# Recognizing a tryptophan loop on a nucleotide kinase

A tryptophan sits in a loop near the start of a nucleotide kinase from Levilinea saccharolytica, its broad indole ring next in sequence to an arginine. The pair belongs to the site addressed here by a helical minibinder of 66 residues.

Target sequence: MIITGWRGIGKTSLCRVAADLARDAGWTVRGVCSPTRFENGRKQGKDALDLSTQQQRPLAAYAPPPADPEWILDPEALAWGDAAFRSAVPADLLVVDELGPYELEHGQGWLSALRALDSAQYRLALAVVRPELIPIARQRWPHGEIITLWSAAQAPGLAAAWLAAAA

Starting binder sequence: METREERDKRIFKEIIKMIIKAKKSGNPEEELGKVFKYIRESRLPDSYEKKLTMIGLRFLEEARRR

Here is the predicted structure of the unmutated complex.
């Protein structure tokens, strides 16, 4: 499953809901989520959440407009997340949240996540991909179903259906 | 002098035109990808970015269904 949609639509919440349902079903869950960290309702950064250990650490700091880049990555946190992906297969559920230009265009970042997805050593994978990168993702994983998330409210129904189908 | 609000409205209209042009192109998927990148780089208010992105995604799904 390749998950896309507007960046604030709730794709990380979908991944976390699916992980919770999979664990309740006795599935092994591996991979990394990237929840946005807020303080007083304002973006401060992103965390990396290892779904197998539930350990969470800062991954990036937010740079408000007009800054470029928008996210300032911590290289040590990036390496930590990549190590989580090196041991992420085989799994029942593999979660990769999110693949960006760093991975798909520049051959950098969470390359172990790309290898884990390529391996097919899972029953179900959720890979979150920015809308602009969908053509590249389709070339790499031509059999991956593309799912657009239109509302965070869809998450429980989608996750339950996918787990049932993959069971 | 153009205010931030006037700039954002101008870019919003520009992107709508880009989406329409991309939909009519010979390769809508590739052209919409360029539009999504421009939307993100424009650093628009969340409400504008959401509307534009969802319009583009609707057309992208239509292109895939054929």
């Amino acid at each position: 499953m390749i998950i896309t949609g507007w960046r604030g639509i709730g794709k990380t919440s979908l991944c976390r809901v699916a992980a919770d349902l999979a664990r309740d079903a006795g599935w092994t869950v591996r991979g990394v989520c990237s929840p946005t960290r807020f303080e007083n309702g304002r973006k401060q950064g992103k965390d990396a959440l290892d779904l197998s250990t539930q350990q969470q650490r800062p991954l990036a700091a937010y740079a408000p407009p007009p800054a470029d880049p928008e996210w300032i990555l911590d290289p040590e946190a990036l390496a930590w997340g990549d190590a989580a992906f090196r041991s992420a297969v085989p799994a029942d559920l593999l979660v990769v949240d999110e693949l960006g230009p760093y991975e798909l265009e520049h051959g950098q970042g969470w390359l172990s996540a790309l290898r884990a997805l390529d391996s097919a050593q899972y029953r179900l994978a959720l890979a979150v991909v920015r809308p602009e990168l969908i053509p590249i993702a389709r070339q790499r994983w031509p059999h991956g179903e593309i799912i657009t998330l239109w509302s965070a409210a869809q998450a429980p129904g989608l996750a339950a259906a996918w787990l049932a189908a993959a069971a | 002098m153009e205010t931030r609000e006037e700039r954002d409205k101008r870019i919003f209209k520009e992107i709508i035109k880009m989406i329409i042009k991309a939909k009519k192109s010979g390769n809508p998927e590739e052209e919409l990808g360029k539009v999504f990148k421009y939307i993100r780089e424009s650093r628009l208010p969340d409400s504008y970015e959401k509307k534009l992105t969802m319009i583009g995604l609707r057309f992208l799904e239509e292109a895939r269904r054929r």

Every structure and outcome below reflects how a computer prediction sees the interface, and none comes from a laboratory measurement.

The binder's third helix runs from this pair, the target's W6 and R7, toward the target's T148 and W150. Its second helix faces a target helix bearing P131, E132, P135 and R138, and the connecting binder loop reaches the target's Y62 to E70 segment. Each mutant is made from, and compared with, the best design so far, called the template.

## The middle of helix 2 and the far end of helix 3

The first mutant changes F to T at position 36, in helix 2, and computed binding goes down sharply. The phenylalanine rests against the target's P131 and E132, whereas with threonine the binder cannot be placed with confidence. Proline rings make good partners for nonpolar side chains, and a short, partly polar threonine probably leaves this patch poorly covered. The template keeps F36.

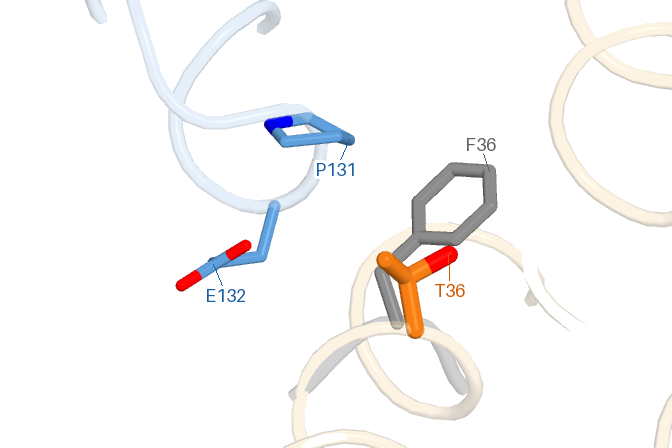
F to T at binder position 36 beside the target's P131 and E132, with the old side chain in gray, the new one in orange and target residues in blue. Here and below, any dashes link polar atoms that lie close in one sampled model; some don't hold up in repeat predictions, and the text doesn't count them.

With E to R at position 61, late in helix 3, computed binding goes down. Both side chains lie against the target's W150, but only glutamate forms a hydrogen bond with its T148. Farther off, the binder's R43 loses its bonds to the target's Y62 and E70, while new salt bridges join binder R40 to E70 and binder D46 to R7. The cost may thus be local or spread across the interface. E61 stays.

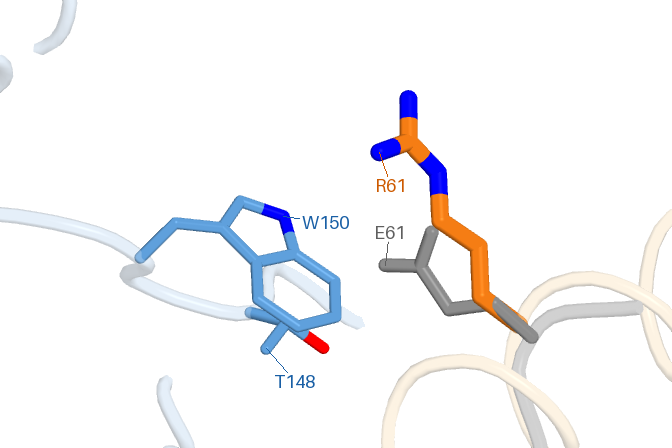
E to R at position 61, with the target's T148 and W150.

## Facing W6 and R7

Substituting E to D at position 49, early in helix 3, makes computed binding go up. Like glutamate, aspartate makes a hydrogen bond to the target's W6 and a salt bridge to its R7, but it leans against R7 instead of W6. The binder's D46 also gains a salt bridge to R7. Being one methylene shorter, aspartate may hold the same charge in a better position and with less flexibility. This mutant becomes the template.

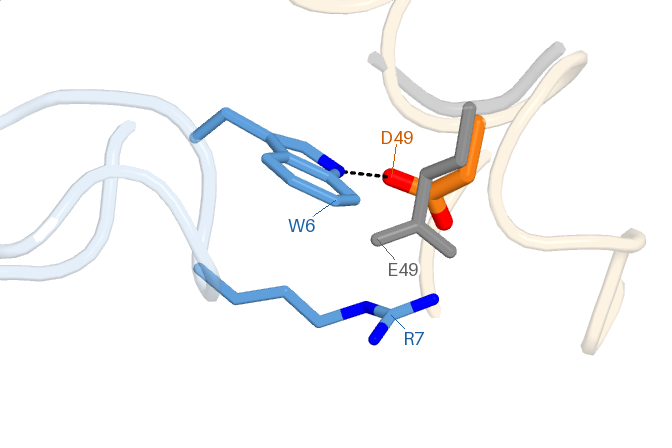
E to D at position 49, with the target's W6 and R7.

Computed binding goes down steeply when the next mutant changes D to G at position 49. Glycine only grazes the target's W6, and both the hydrogen bond and the salt bridge disappear. A new contact between binder E29 and target R138 does not compensate. Losing the carboxylate is the likely cause, although glycine can also loosen a helix. D49 is retained.

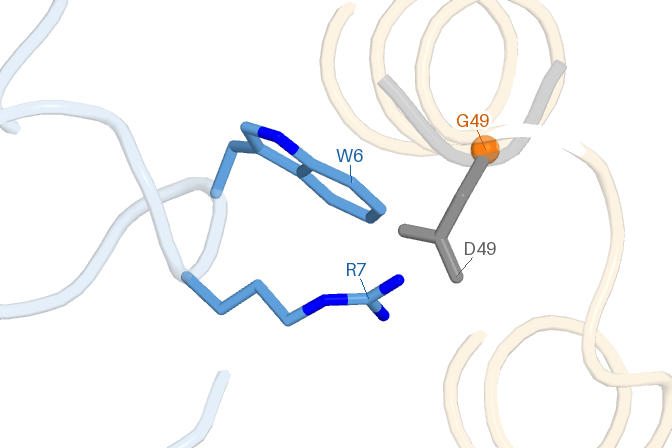
D to G at position 49, with the target's W6 and R7.

## The connecting loop and its flanking helices

Three substitutions come together next: Y to K at position 38, R to G at position 43 and K to R at position 50. Computed binding goes down. Position 38, in helix 2, has no lasting target contact with either residue, and position 50, in helix 3, stays against the target's W6.

The visible loss is in the loop. There R43 forms hydrogen bonds with the target's Y62 and the backbone of A63 and A67, lies along P65 and E70, and pairs with the charge of E70. Glycine merely brushes P65. That makes position 43 the leading suspect, though this mutant cannot separate the three changes. None is kept.

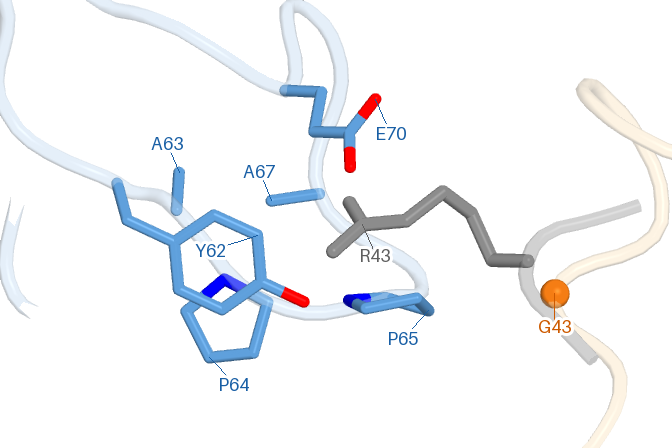
R to G at position 43, with the target's Y62, A63, P65, A67 and E70.

Another mutant combines R to Y at position 40, R to G at position 43 and T to F at position 53, and computed binding goes down by a wide margin. No reliable arrangement of the complex emerges. In the template, R40 of helix 2 lies against the target's R130, despite their like charges, and forms a salt bridge with E132, while T53 of helix 3 touches W6. Removing both arginines and adding bulk beside W6 could each contribute. The template is unchanged.

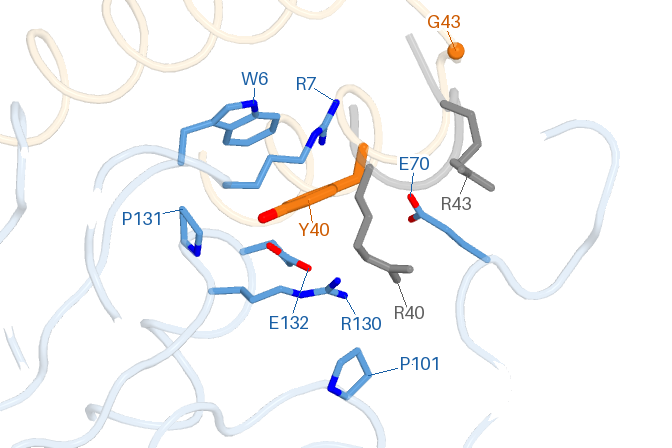
R to Y at position 40 and R to G at position 43, with target residues including R7, E70, R130 and E132.

## Beside the two tryptophans

For R to K at position 58, in helix 3, computed binding holds steady. Either residue lies against the target's W150. Both offer a long carbon chain ending in a positive charge, which suits an indole ring, so the guanidinium group appears dispensable here. The template keeps R58.

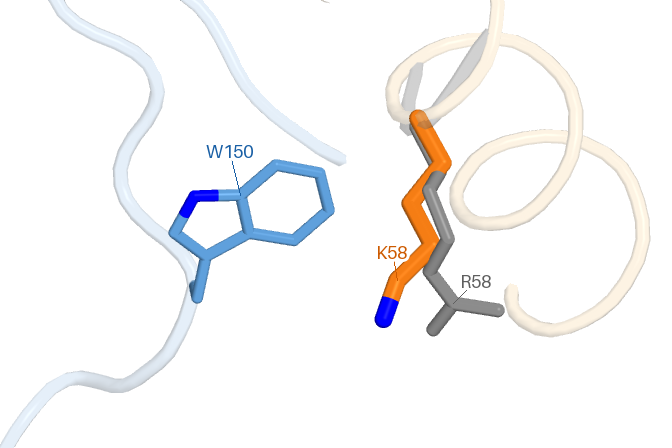
R to K at position 58, with the target's W150.

Changing K to Y at position 50 leaves computed binding about level. Tyrosine takes over the contact with the target's W6, and binder R40 picks up a salt bridge with E70. An aliphatic chain and an aromatic ring seem to serve about equally well on this side of the tryptophan. K50 remains.

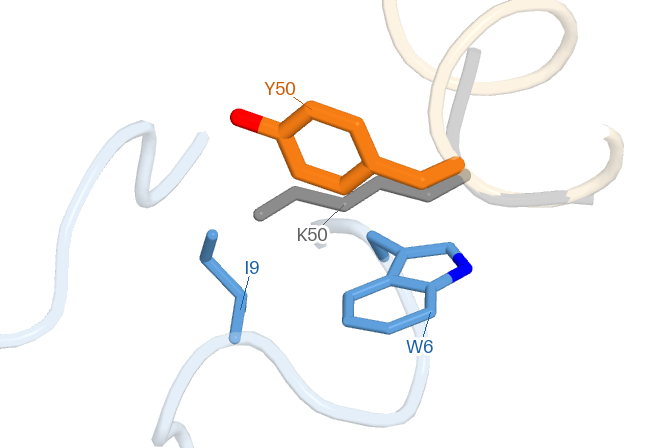
K to Y at position 50, with the target's W6 and I9.

## The Y62 to E70 segment

With R to N at position 43 as the only substitution, computed binding goes down. Asparagine keeps no consistent contact with the target, giving up the hydrogen bonds to Y62, A63 and A67 and the salt bridge to E70. It can donate hydrogen bonds, but presumably lacks the reach to do so here, and it carries no charge. This supports the suspicion raised by glycine at the same position, and R43 stays.

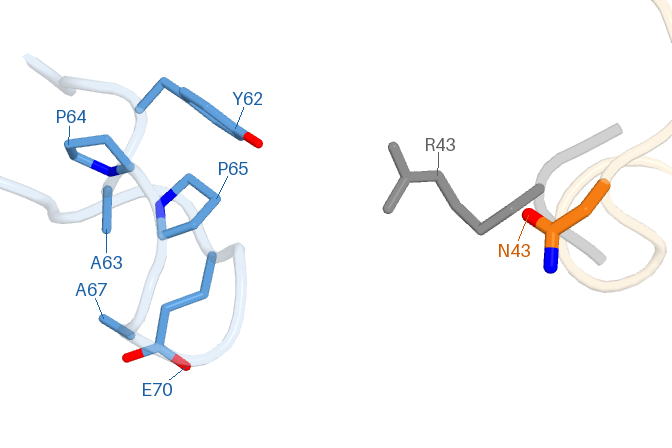
R to N at position 43, with the target's Y62, A63, P65, A67 and E70.

## Along the helix bearing E132 and R138

Substituting E to K at position 29, early in helix 2, makes computed binding go down drastically. The glutamate forms a salt bridge with the target's R138, and the lysine mutant has no dependable docked position. Reversing the charge probably turns an attraction into a repulsion. The template keeps E29.

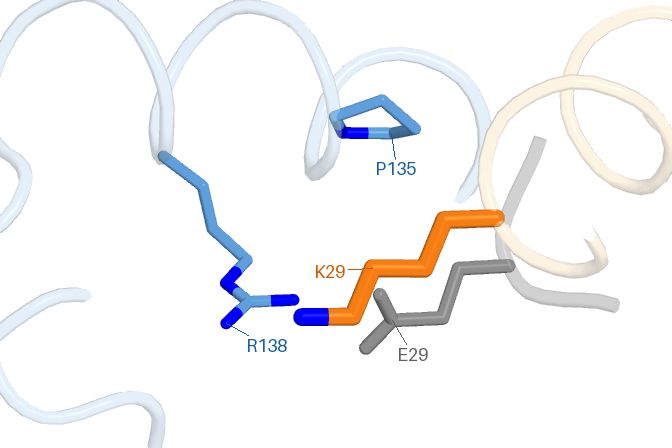
E to K at position 29, with the mutant overlaid on the template's pose near the target's P135 and R138.

Computed binding goes down with K to N at position 37, farther along helix 2. Both residues touch the target's E132, so the contacts alone do not explain the decline. Lysine may benefit from the acidic surroundings, and it generally suits a helix better than asparagine does. K37 is retained.

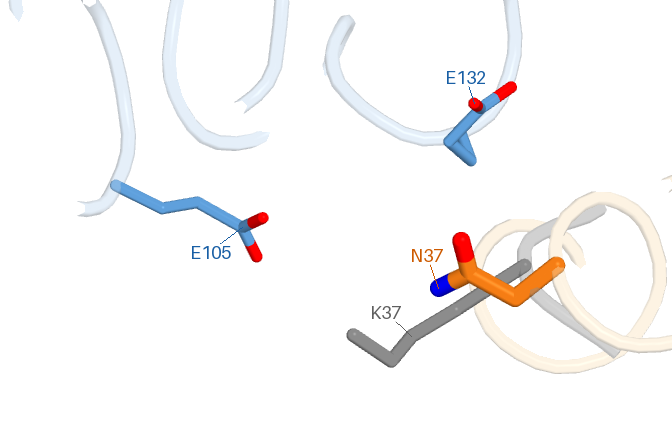
K to N at position 37, with the target's E105 and E132.

When the substitution is G to A at position 33, also in helix 2, computed binding goes up. Glycine scarcely reaches the target's E132, whereas the alanine methyl group settles against both E132 and P135. Binder E29 also comes to rest against R138. Alanine likely fills a small gap, and it may steady the helix as well. This mutant is the new template.

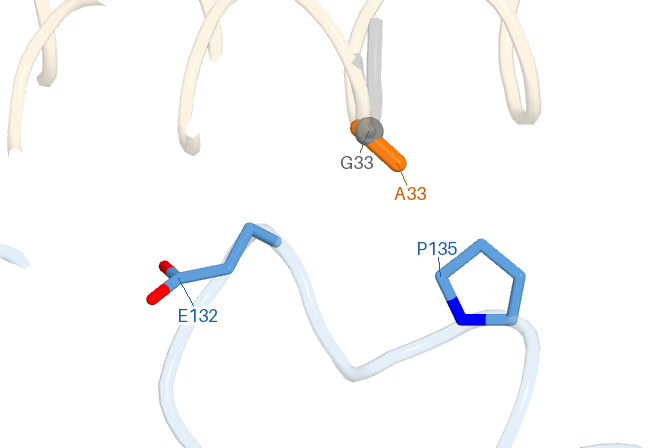
G to A at position 33, with the target's E132 and P135.

## The nonpolar center around P131

Changing L to I at position 57, in helix 3, makes computed binding go down. Isoleucine touches the same target residues as leucine: G5, P131, T148 and W150. However, the binder's R58 and E61 both lose contact with W150. The two side chains are the same size, but isoleucine branches closer to the backbone, which may shift the helix slightly away from the tryptophan. L57 stays.

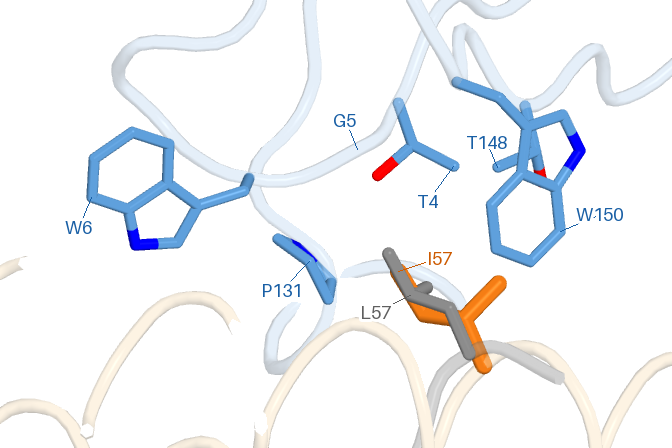
L to I at position 57, with target residues including G5, P131, T148 and W150.

The next mutant carries M to A at position 18, I to K at position 20 and F to L at position 36, and computed binding goes up. Positions 18 and 20, in helix 1, have no regular contact with the target before or after. Leucine at 36 preserves the contacts with the target's P131 and E132, and binder L60 now meets I134. Meanwhile, the salt bridges from binder R40 to E132 and from binder R43 to E70 are lost, as is the packing of E29 against R138.

A more compact residue at 36 may let the nonpolar surfaces fit more closely, but the helix 1 changes could act through the binder's fold, so no single substitution can take the credit. All three enter the template.

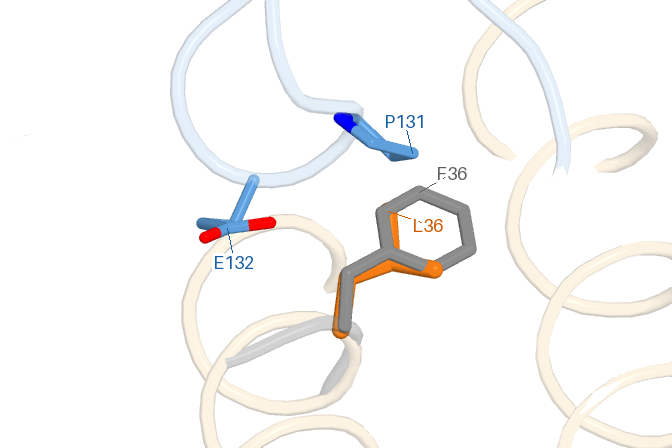
F to L at position 36, with the target's P131 and E132.

With L to W at position 36, computed binding goes down. Tryptophan still touches the target's P131 and E132, and the contacts lost in the previous step return. However, binder L60 leaves I134, and binder R40 gives up a salt bridge with E70. The large ring may prop the surfaces apart. Taken with threonine, this suggests that position 36 needs enough nonpolar bulk to cover the proline but has an upper limit. L36 is kept.

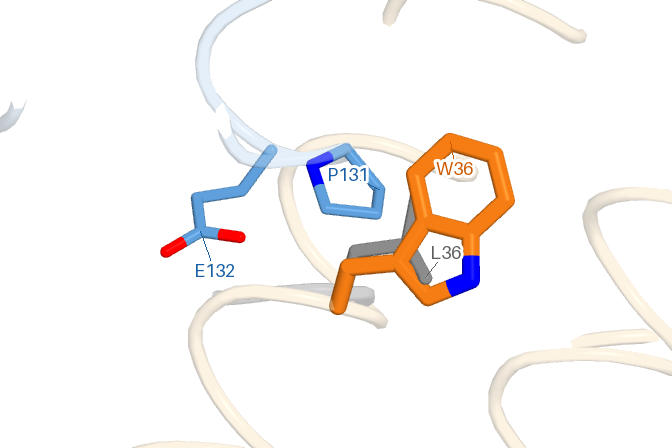
L to W at position 36, with the target's P131 and E132.

Computed binding goes down for A to I at position 33. Isoleucine contacts the target's E132 and P135, as alanine does, but packing is lost between binder L36 and P131, binder L57 and T148, and binder L60 and I134. Binder E61 regains its hydrogen bond to T148 and its contact with W150, without making up the difference. The gap that glycine leaves appears to suit a methyl group, with a larger branched chain acting as a wedge. A33 remains.

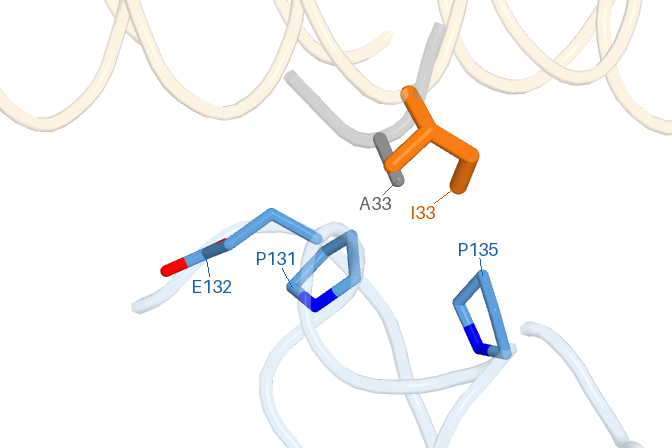
A to I at position 33, with the target's P131, E132 and P135.

## The length of helix 3

Substituting Y to L at position 48, near the start of helix 3, leaves computed binding essentially unchanged. Neither residue engages the target consistently, which fits the neutral result, and the only gain is that binder E29 again lies against R138. The template keeps Y48.

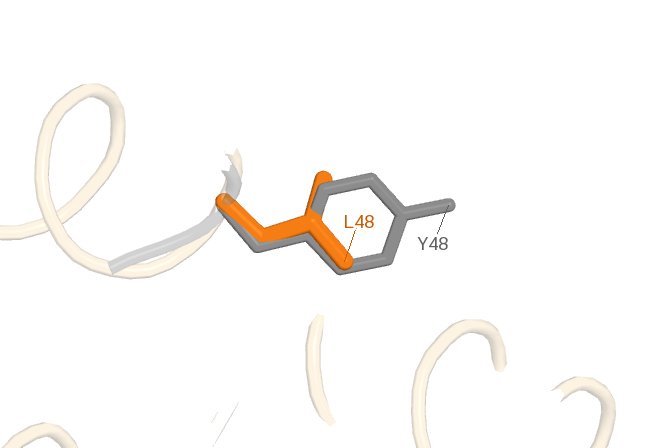
Y to L at position 48, with no target residue near enough to be drawn.

A further mutant combines D to R at position 49, K to L at position 50 and R to H at position 64, and computed binding goes down sharply. The prediction yields no trustworthy complex. In the template, D49 bonds to the target's W6 and R7, K50 lies against W6, and R64 touches I146 and the like-charged R138. Placing arginine opposite R7 is a plausible cause, given the outcome with glycine at 49, but the other changes may contribute. None is carried forward.

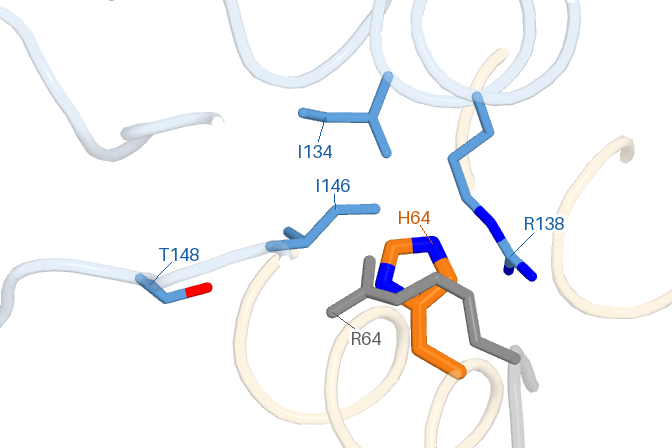
R to H at position 64, with the target's I134, R138, I146 and T148.

## What the site asks of a binder

The best design carries M to A at position 18, I to K at 20, G to A at 33, F to L at 36 and E to D at 49. Its computed binding is far above that of the starting design, and its interface is predicted with confidence.

Final binder sequence: METREERDKRIFKEIIKAIKKAKKSGNPEEELAKVLKYIRESRLPDSYDKKLTMIGLRFLEEARRR

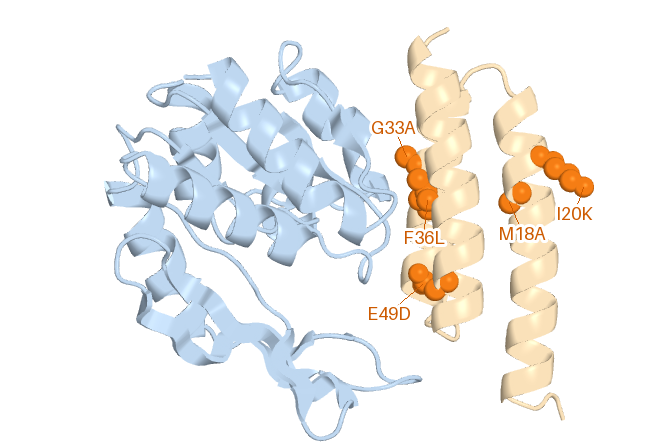
The final complex, with the target in pale blue, the binder in pale orange and side chains that differ from the start as orange spheres.

The predictions favor a closely fitted nonpolar center. Binder position 33 does best with alanine against the target's E132 and P135, and position 36 with a medium-sized hydrophobic residue over P131. Leucine is preferred at 57, between P131 and W150, and in the best design L60 extends this surface to I134.

Around that center, the predictions favor acids facing the target's arginines: glutamate at binder position 29 for R138, and aspartate at 49 for R7 and W6, supported by D46. They also favor arginine at 43, reaching Y62 and the neighboring backbone, and lysine at 37 beside E132. Glutamate outperforms arginine at 61, although its contacts come and go. Positions 48, 50 and 58 tolerate the single substitutions tried.

The changes to avoid, by these predictions, are a positive charge at 29, loss of the acid at 49, a short side chain at 43, threonine or tryptophan at 36, and isoleucine at 33 or 57.